# Fitting a nanobody to a nuclear transport factor 2 family protein

How can one binder satisfy a site that mixes oily side chains with polar ones spread over helices, strands and loops? Burying nonpolar surface is generally favorable, but polar groups that lose their water need new partners. This is the problem posed by the target, a nuclear transport factor 2 family protein from Mesorhizobium sp.

Target sequence: MEAQVRKLFERYEQQLAGDADMDEVASAYACAFIAASPAGVMVGKNDDQLRQVMEQGYAHYRAIGMKEMRIRAVRVSPIDEHHCVAHVAWTSSYARKDRPDVTIDFDVHYLVQKLGGEPKIFGWVSGDEQEVLRKHGVV

Starting nanobody: QVQLVESGGGLVQAGGSLRLSCAASGSVFRIFYSGWYRQAPGKQRELVAAITSYDIIVYADSVKGRFTLSRDNAKNTVYLQMNSLKPEDTAVYYCNVYNFWFYWGQGTQVTVSS

The predicted pose of the binder on its target:
């Protein structure tokens, strides 16, 4: 389980480096998911519109200066044979006009399932990344 | 590119009312929730009200009974009706939309004078 989950996030990181392929990014997710943050709870489906959602969001974040996202660490907490929590420490970098680049660290805790195929994300808990972006003048 | 445009802020006397609007100026696919946050000087940004994709509305305790969130899905617009305003409600109010990505407006100033 753990080795396959680490590979999942390595591929996910590679897909987010520069020229993201949103079909490949969406393939990391299960058919349905639940997400929570201080902003609330939402549910979603991995359907045709999800690709459009991902393309739109990636383009928006690039437009506000996002350069890349990198993983600093992955810690895997098993739940059972088929389920775990992947605690992923991310760093994103942003270009700013006439200023040095900014890096922003944040954590996301992913719910991951593996039932005989590739592991899939079916949920996550994130922090207040929007406050961190604001503190650094990105948003 | 998506832009969120807030309107309806301003200066109002205590006890008065304001209605904030937030409209998306482009297509925002698959909105999971929409809401309003506020930030007073020297304070952290805090949730005021949000509506989820299940039509569940959450309010901060400090605004319950005074503020009403509503949504017009056809116009891709959320509204915040603010009644019985207090000086403590003075803040920049930010519209937020979440659909896997966070989108924020520039904010609109609300000032409540005593």
């Amino acid at each position: 389980m753990e080795a396959q989950v680490r590979k999942l996030f390595e591929r996910y990181e590679q897909q987010l480096a520069g020229d993201a392929d949103m079909d490949e990014v969406a393939s990391a997710y299960a058919c349905a998911f639940i997400a929570a943050s201080p902003a609330g709870v939402m549910v979603g489906k991995n359907d045709d519109q999800l690709r459009q959602v991902m393309e739109q969001g990636y383009a928006h974040y690039r437009a506000i200066g996002m350069k890349e996202m990198r993983i600093r660490a992955v810690r895997v907490s098993p739940i059972d044979e088929h389920h775990c929590v992947a605690h992923v420490a991310w760093t994103s970098s942003y270009a700013r006009k006439d200023r040095p680049d900014v890096t922003i660290d944040f954590d996301v805790h992913y719910l991951v399932q593996k039932l005989g195929g590739e592991p899939k994300i079916f949920g996550w808990v994130s922090g207040d990344e929007q406050e961190v972006l604001r503190k650094h003048g990105v948003v | 590119q998506v832009q969120l445009v807030e309107s309806g802020g301003g200066l109002v006397q205590a006890g008065g009312s304001l209605r904030l609007s937030c409209a998306a100026s482009g297509s925002v696919f698959r909105i999971f929730y929409s809401g309003w946050y506020r930030q007073a000087p020297g304070k952290q940004r805090e949730l005021v009200a949000a509506i989820t994709s299940y039509d569940i509305i959450v309010y901060a305790d400090s605004v319950k009974g005074r503020f009403t969130l509503s949504r017009d899905n056809a116009k891709n617009t959320v509204y915040l009706q603010m009644n019985s305003l207090k000086p403590e409600d003075t803040a920049v109010y930010y519209c937020n939309v979440y659909n896997f990505w966070f989108y924020w407006g520039q904010g609109t100033q609300v000032t409540v004078s005593s």

Numbering runs sequentially along each chain, without an antibody scheme. All structures and changes in binding described here are computed, not measured. Each variant carries substitutions in the nanobody and is compared with the parent sequence, the best design up to that point.

## The CDR loops and the target's helices

What do S27D, F29L, Y54G and Y103F do together?

Result: Predicted binding is about the same, and the parent sequence stays. Asp27 and Leu29 keep their backbone hydrogen bonds to target Gln56, though leucine packs less widely than phenylalanine. Gly54 gives up contact with target Val43, and Phe103, lacking a hydroxyl, loses the bond to target Gly57. These lost contacts may be minor, or the effects may cancel.

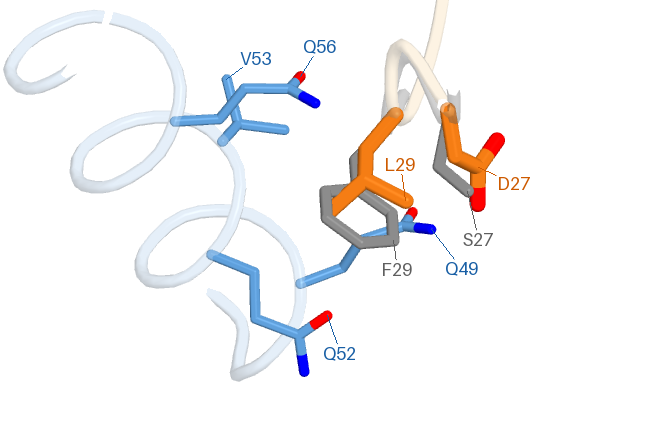
F29L and S27D near target Gln49, Gln52 and Gln56, with old side chains gray, new ones orange and target residues blue. Throughout, dashed lines are the polar contacts of just the one model drawn; the text follows the consensus of the predictions, so the two can differ.

How does a variant with R30K, Y98D, F100E and Y103F compare?

Result: It is a far poorer predicted binder, with no reliable docking arrangement. In the parent, CDR3's Phe100 nestles among target Tyr29, Phe33, Leu50, Met54 and Trp124, while Tyr98 rests on target Met42. Acids probably suit these oily surroundings badly, though Arg30's salt bridge to target Asp47 could also be affected.

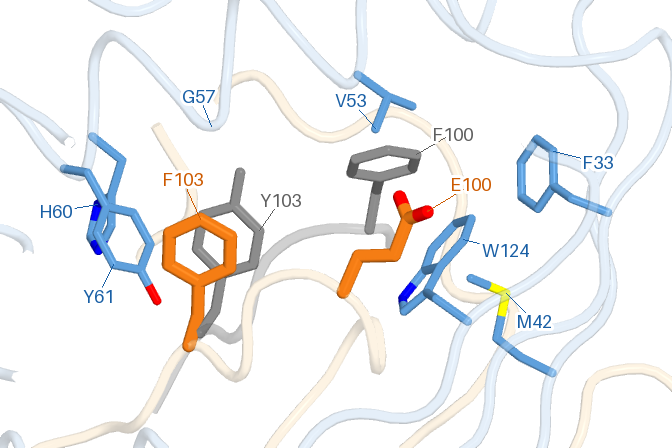
F100E and Y103F, overlaid on the parent's pose, with target Phe33, His60 and Trp124.

What follows from pairing F29G with F102W?

Result: The pair is predicted to boost binding and becomes the parent sequence. Gly29 sheds most of CDR1's contacts at that position, while Trp102 keeps phenylalanine's packing on target Ala39 and Gln130 and its backbone bond to target Tyr61. The nanobody shifts, losing Arg30's salt bridge but gaining hydrogen bonds from Tyr37 to target Gln130 and from Ser53 to the backbone of target Val41. The new seating may explain the gain, which neither substitution can claim alone.

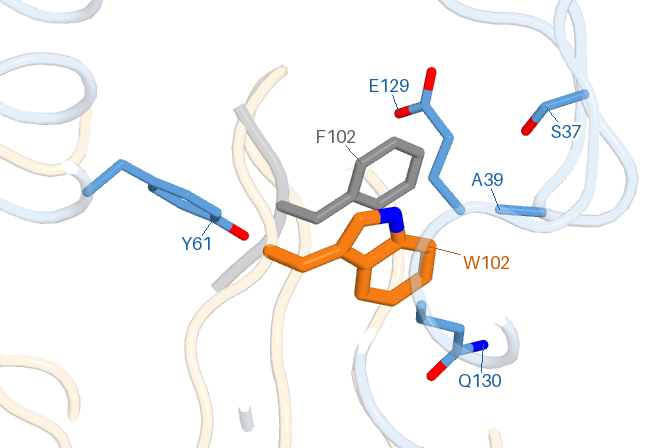
F102W beside target Ala39, Tyr61 and Gln130.

## CDR3 and its neighbors

What is the effect of S27T, N96Y, N99I and F100I?

Result: Predicted binding is much weaker, and the model cannot place the variant with confidence. The parent's Asn96 hydrogen-bonds to target Gln130, and its Phe100 now lies against target Phe33, Met42, Leu50 and Trp124. Tyrosine may be too bulky for the first role and branched isoleucine the wrong shape for the second.

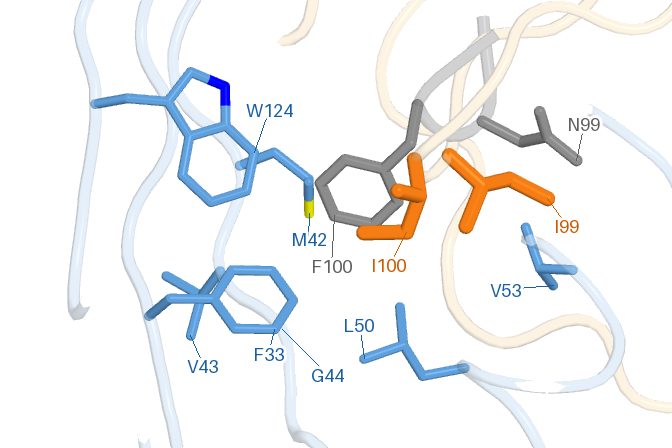
F100I and N99I with target Phe33, Leu50, Val53 and Trp124.

And the combination of V28F, F32M, N96A and N99M?

Result: This set is predicted to diminish binding sharply, leaving no dependable pose. The parent's Val28 and Asn99 only graze target Val53, while Phe32 packs against target Met42. Alanine cannot make Asn96's side-chain hydrogen bond, which is one possible cause among several.

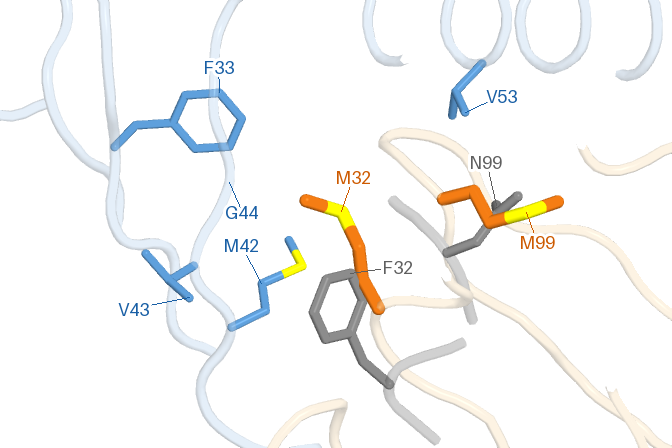
F32M and N99M near target Met42, Val43 and Val53.

How do S53N and W102Y fare?

Result: Predicted binding is far weaker. In CDR2, Asn53 bonds to the backbone of target Val43 instead of Val41, and Tyr102 loses tryptophan's contact with target Ala39. The pose moves, restoring Arg30's salt bridge but breaking the bonds from Tyr37 and Asn96 to target Gln130 and from Ser27 to target Gln56. The salt bridge is apparently poor compensation.

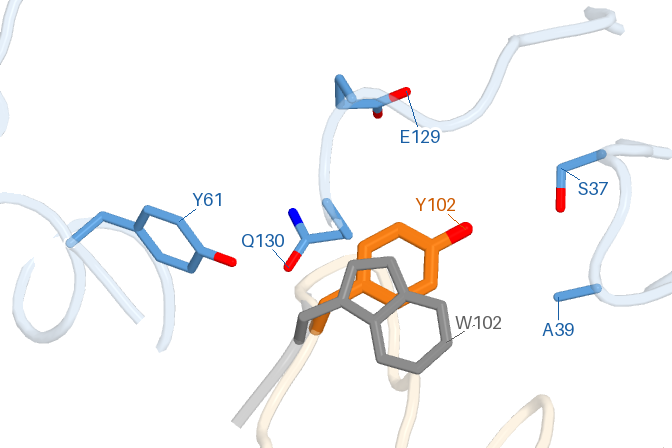
W102Y alongside target Ala39, Tyr61 and Gln130.

What happens with Y54L, N99Y, F100L and Y103E?

Result: The variant is a much poorer predicted binder, and its placement is uncertain. It removes three of the parent's interface rings: Tyr54 on target Val41, Phe100 in its hydrophobic pocket and Tyr103 on target His60. Leucine is oily but lacks a flat face, so shape may matter as well as hydrophobicity.

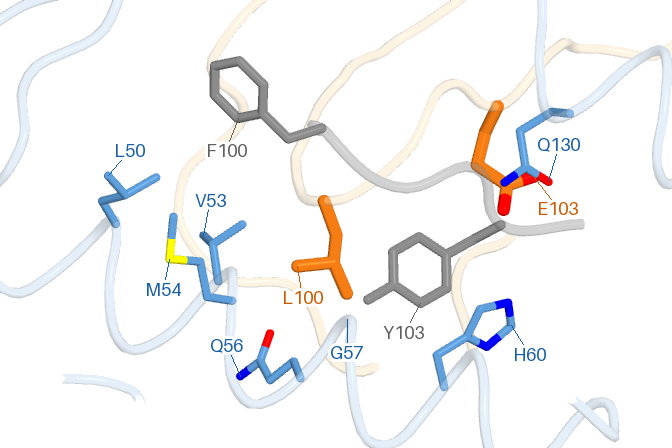
F100L and Y103E with target Leu50, Met54, Gly57 and His60.

What comes of G29F together with Y103M?

Result: Predicted binding becomes much weaker, with no trustworthy pose. Gly29 only brushes target Gln49 and Val53, and the restored ring may no longer fit the shifted arrangement. Methionine also cannot reproduce Tyr103's hydrogen bond to target Gly57 or its ring packing on target His60.

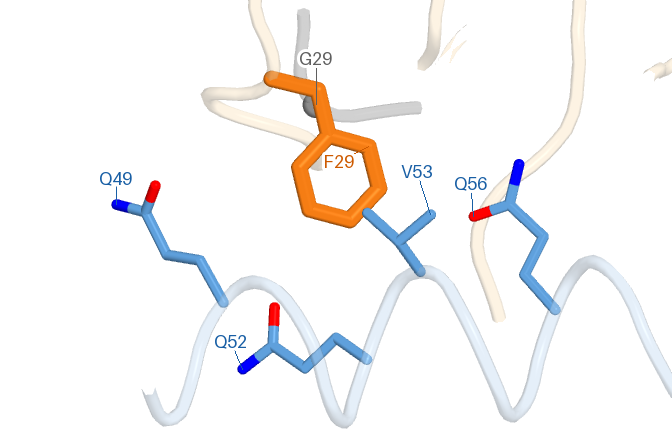
G29F facing target Gln49, Gln52, Val53 and Gln56.

## The hydrophobic pocket and adjoining helix

How does the interface respond to F32L, Y33Q, Y54D and W101F?

Result: Together they are predicted to diminish binding greatly. Leu32 still meets target Met42, and Gln33 adds a bond to the backbone of target Ala39, but Asp54 leaves target Val41. Phe101 keeps tryptophan's packing while losing its hydrogen bond. The nanobody shifts and loses the bonds made by Tyr37, Ser53 and Asn96, which may explain the drop.

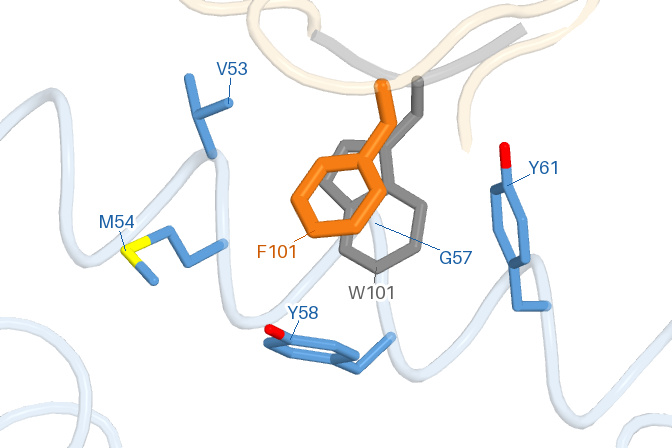
W101F against target Val53, Met54, Gly57, Tyr58 and Tyr61.

What about N99L with F100W?

Result: This is a far poorer predicted binder, for which no convincing complex emerges. Tryptophan may be too large for the space Phe100 fills beside target Phe33 and Trp124. However, every variant that alters Asn99 also loses its pose, despite that residue's faint contact with target Val53, so the cause remains open.

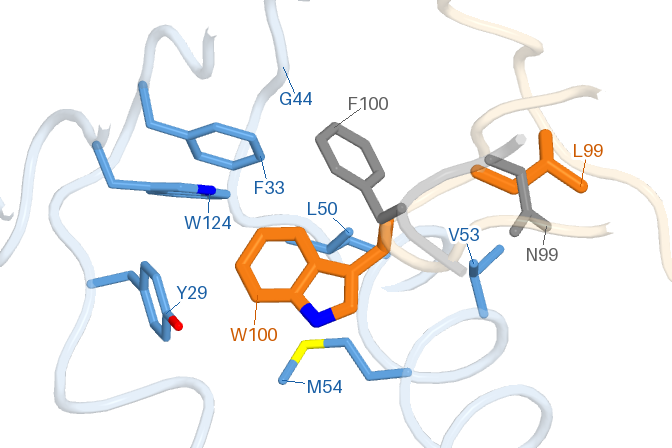
F100W and N99L among target Phe33, Leu50, Val53 and Trp124.

What does W101F do on its own?

Result: Predicted binding is stronger, and the substitution joins the parent sequence. Phenylalanine loses the indole's hydrogen bond to the backbone of target Val53 but still packs on target Val53, Met54, Gly57, Tyr58 and Tyr61. Neighboring Trp102 gains a backbone bond to target His60 and contact with target Glu129, suggesting that the smaller ring lets CDR3 settle better. The earlier loss with W101F therefore probably arises from its companion substitutions or their interplay with it.

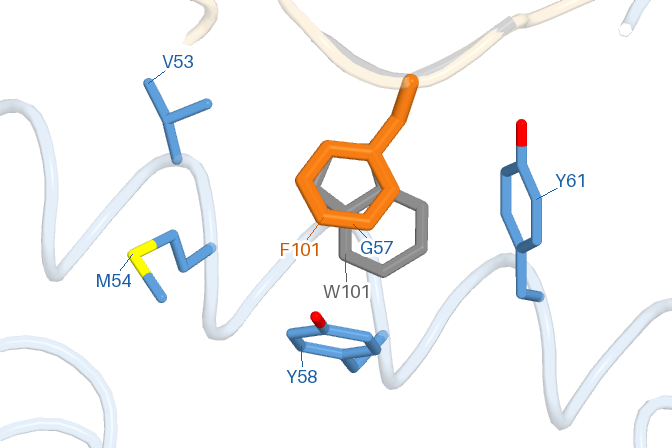
W101F beside target Val53, Met54, Tyr58 and Tyr61.

How do G29A, Y54W, Y98W and F100S perform?

Result: They are predicted to diminish binding severely, and no pose is well supported. Small, polar serine would leave Phe100's pocket largely unfilled. The bulkier rings replacing Tyr54 and Tyr98 might also crowd target Val41 and Met42.

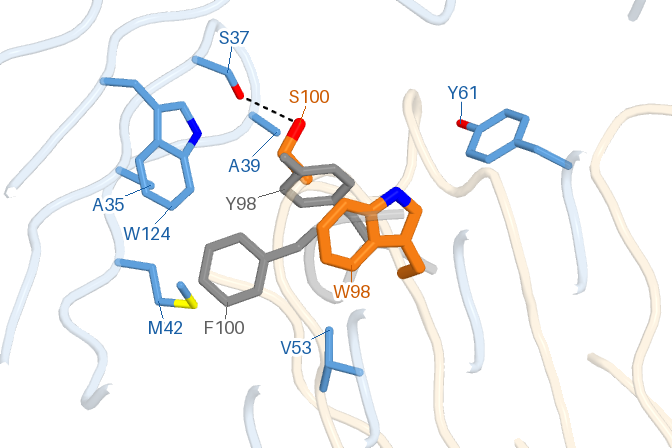
F100S and Y98W near target Ala39, Met42 and Trp124.

## Around the target's strand and loop

What do R30Q, T52N, Y54F and V58K bring?

Result: The variant is a better predicted binder and becomes the parent sequence. Phe54 packs on target Val41 as tyrosine does. Gln30 and Asn52 remain marginal contacts, and Lys58, like valine, has no lasting partner on the target. The contacts do not explain the gain.

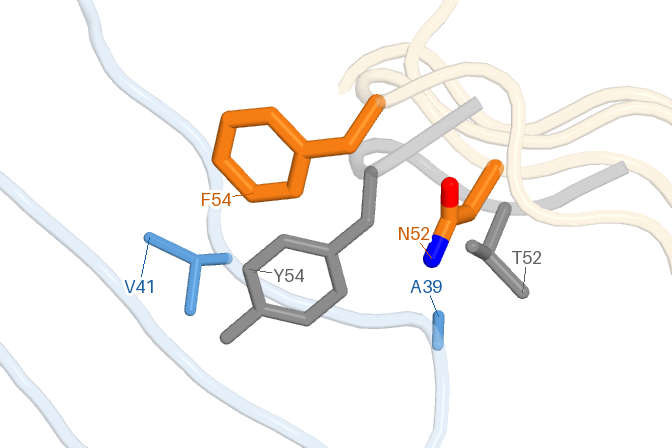
Y54F and T52N next to target Ala39 and Val41.

What is the effect of W102S alone?

Result: Predicted binding is far weaker. Serine keeps the backbone bonds to target His60 and Tyr61 and adds a hydrogen bond to target Gln130, but loses the indole's packing on target Ala39, Glu129 and Gln130. That broad surface appears to be worth more than an extra polar contact.

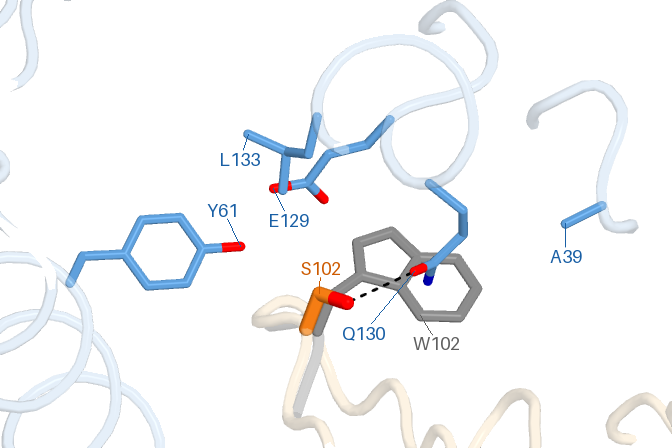
W102S with target Ala39, Tyr61, Glu129 and Gln130.

How does pairing Y33Q with Y98R turn out?

Result: The pair is predicted to diminish binding greatly. Arg98 forms a salt bridge with target Asp128, but Tyr98's packing on target Ala39 and Met42 disappears, and Gln33 scarcely reaches target Ala39. Tyr37 and Asn96 also lose their bonds to target Gln130. The charge pair seems unable to offset these losses.

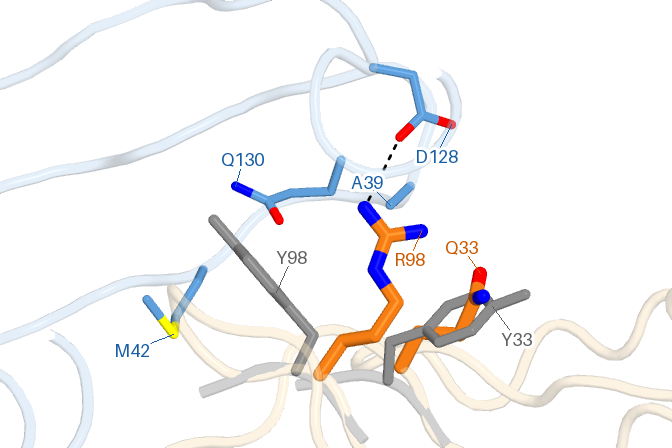
Y98R and Y33Q near target Ala39, Met42, Asp128 and Gln130.

## What this target wants

The best design carries F29G, R30Q, T52N, Y54F, V58K, W101F and F102W. It is a far better predicted binder than the starting nanobody, and its interface is modelled with confidence.

Best sequence: QVQLVESGGGLVQAGGSLRLSCAASGSVGQIFYSGWYRQAPGKQRELVAAINSFDIIKYADSVKGRFTLSRDNAKNTVYLQMNSLKPEDTAVYYCNVYNFFWYWGQGTQVTVSS

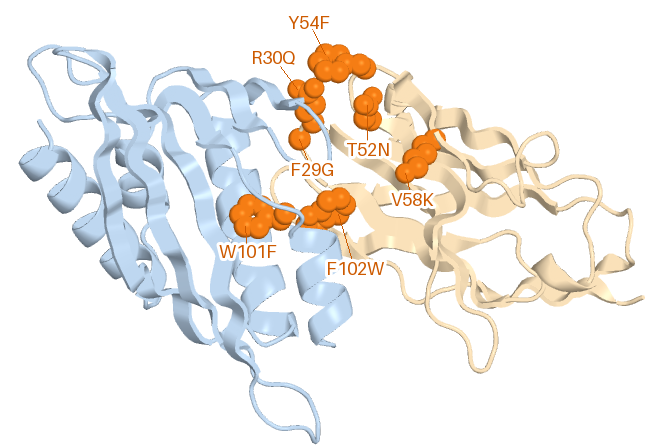
The whole complex, with the target pale blue, the nanobody pale orange and side chains that differ from the start as orange spheres.

The predictions favor an aromatic CDR3. Single substitutions give the clearest evidence: phenylalanine over tryptophan at 101, against the target's helix, and tryptophan over serine at 102, beside target Ala39, Glu129 and Gln130. Phe100 fills the pocket of target Phe33, Met42, Leu50 and Trp124, and every variant replacing it fares far worse, though each carries other changes too. Tyr98 and Tyr103 flank this core, while Phe32, Tyr33 and Phe54 cover target Met42, Ala39 and Val41.

Around these rings, the predictions favor keeping Tyr37 and Asn96 bonded to target Gln130, Ser53 bonded to the backbone of target Val41, and, more tentatively, Gly29 and Asn99 in place. They argue against resizing the ring at 100, placing charge against the oily surfaces, or trading CDR3's aromatic packing for a lone hydrogen bond or salt bridge.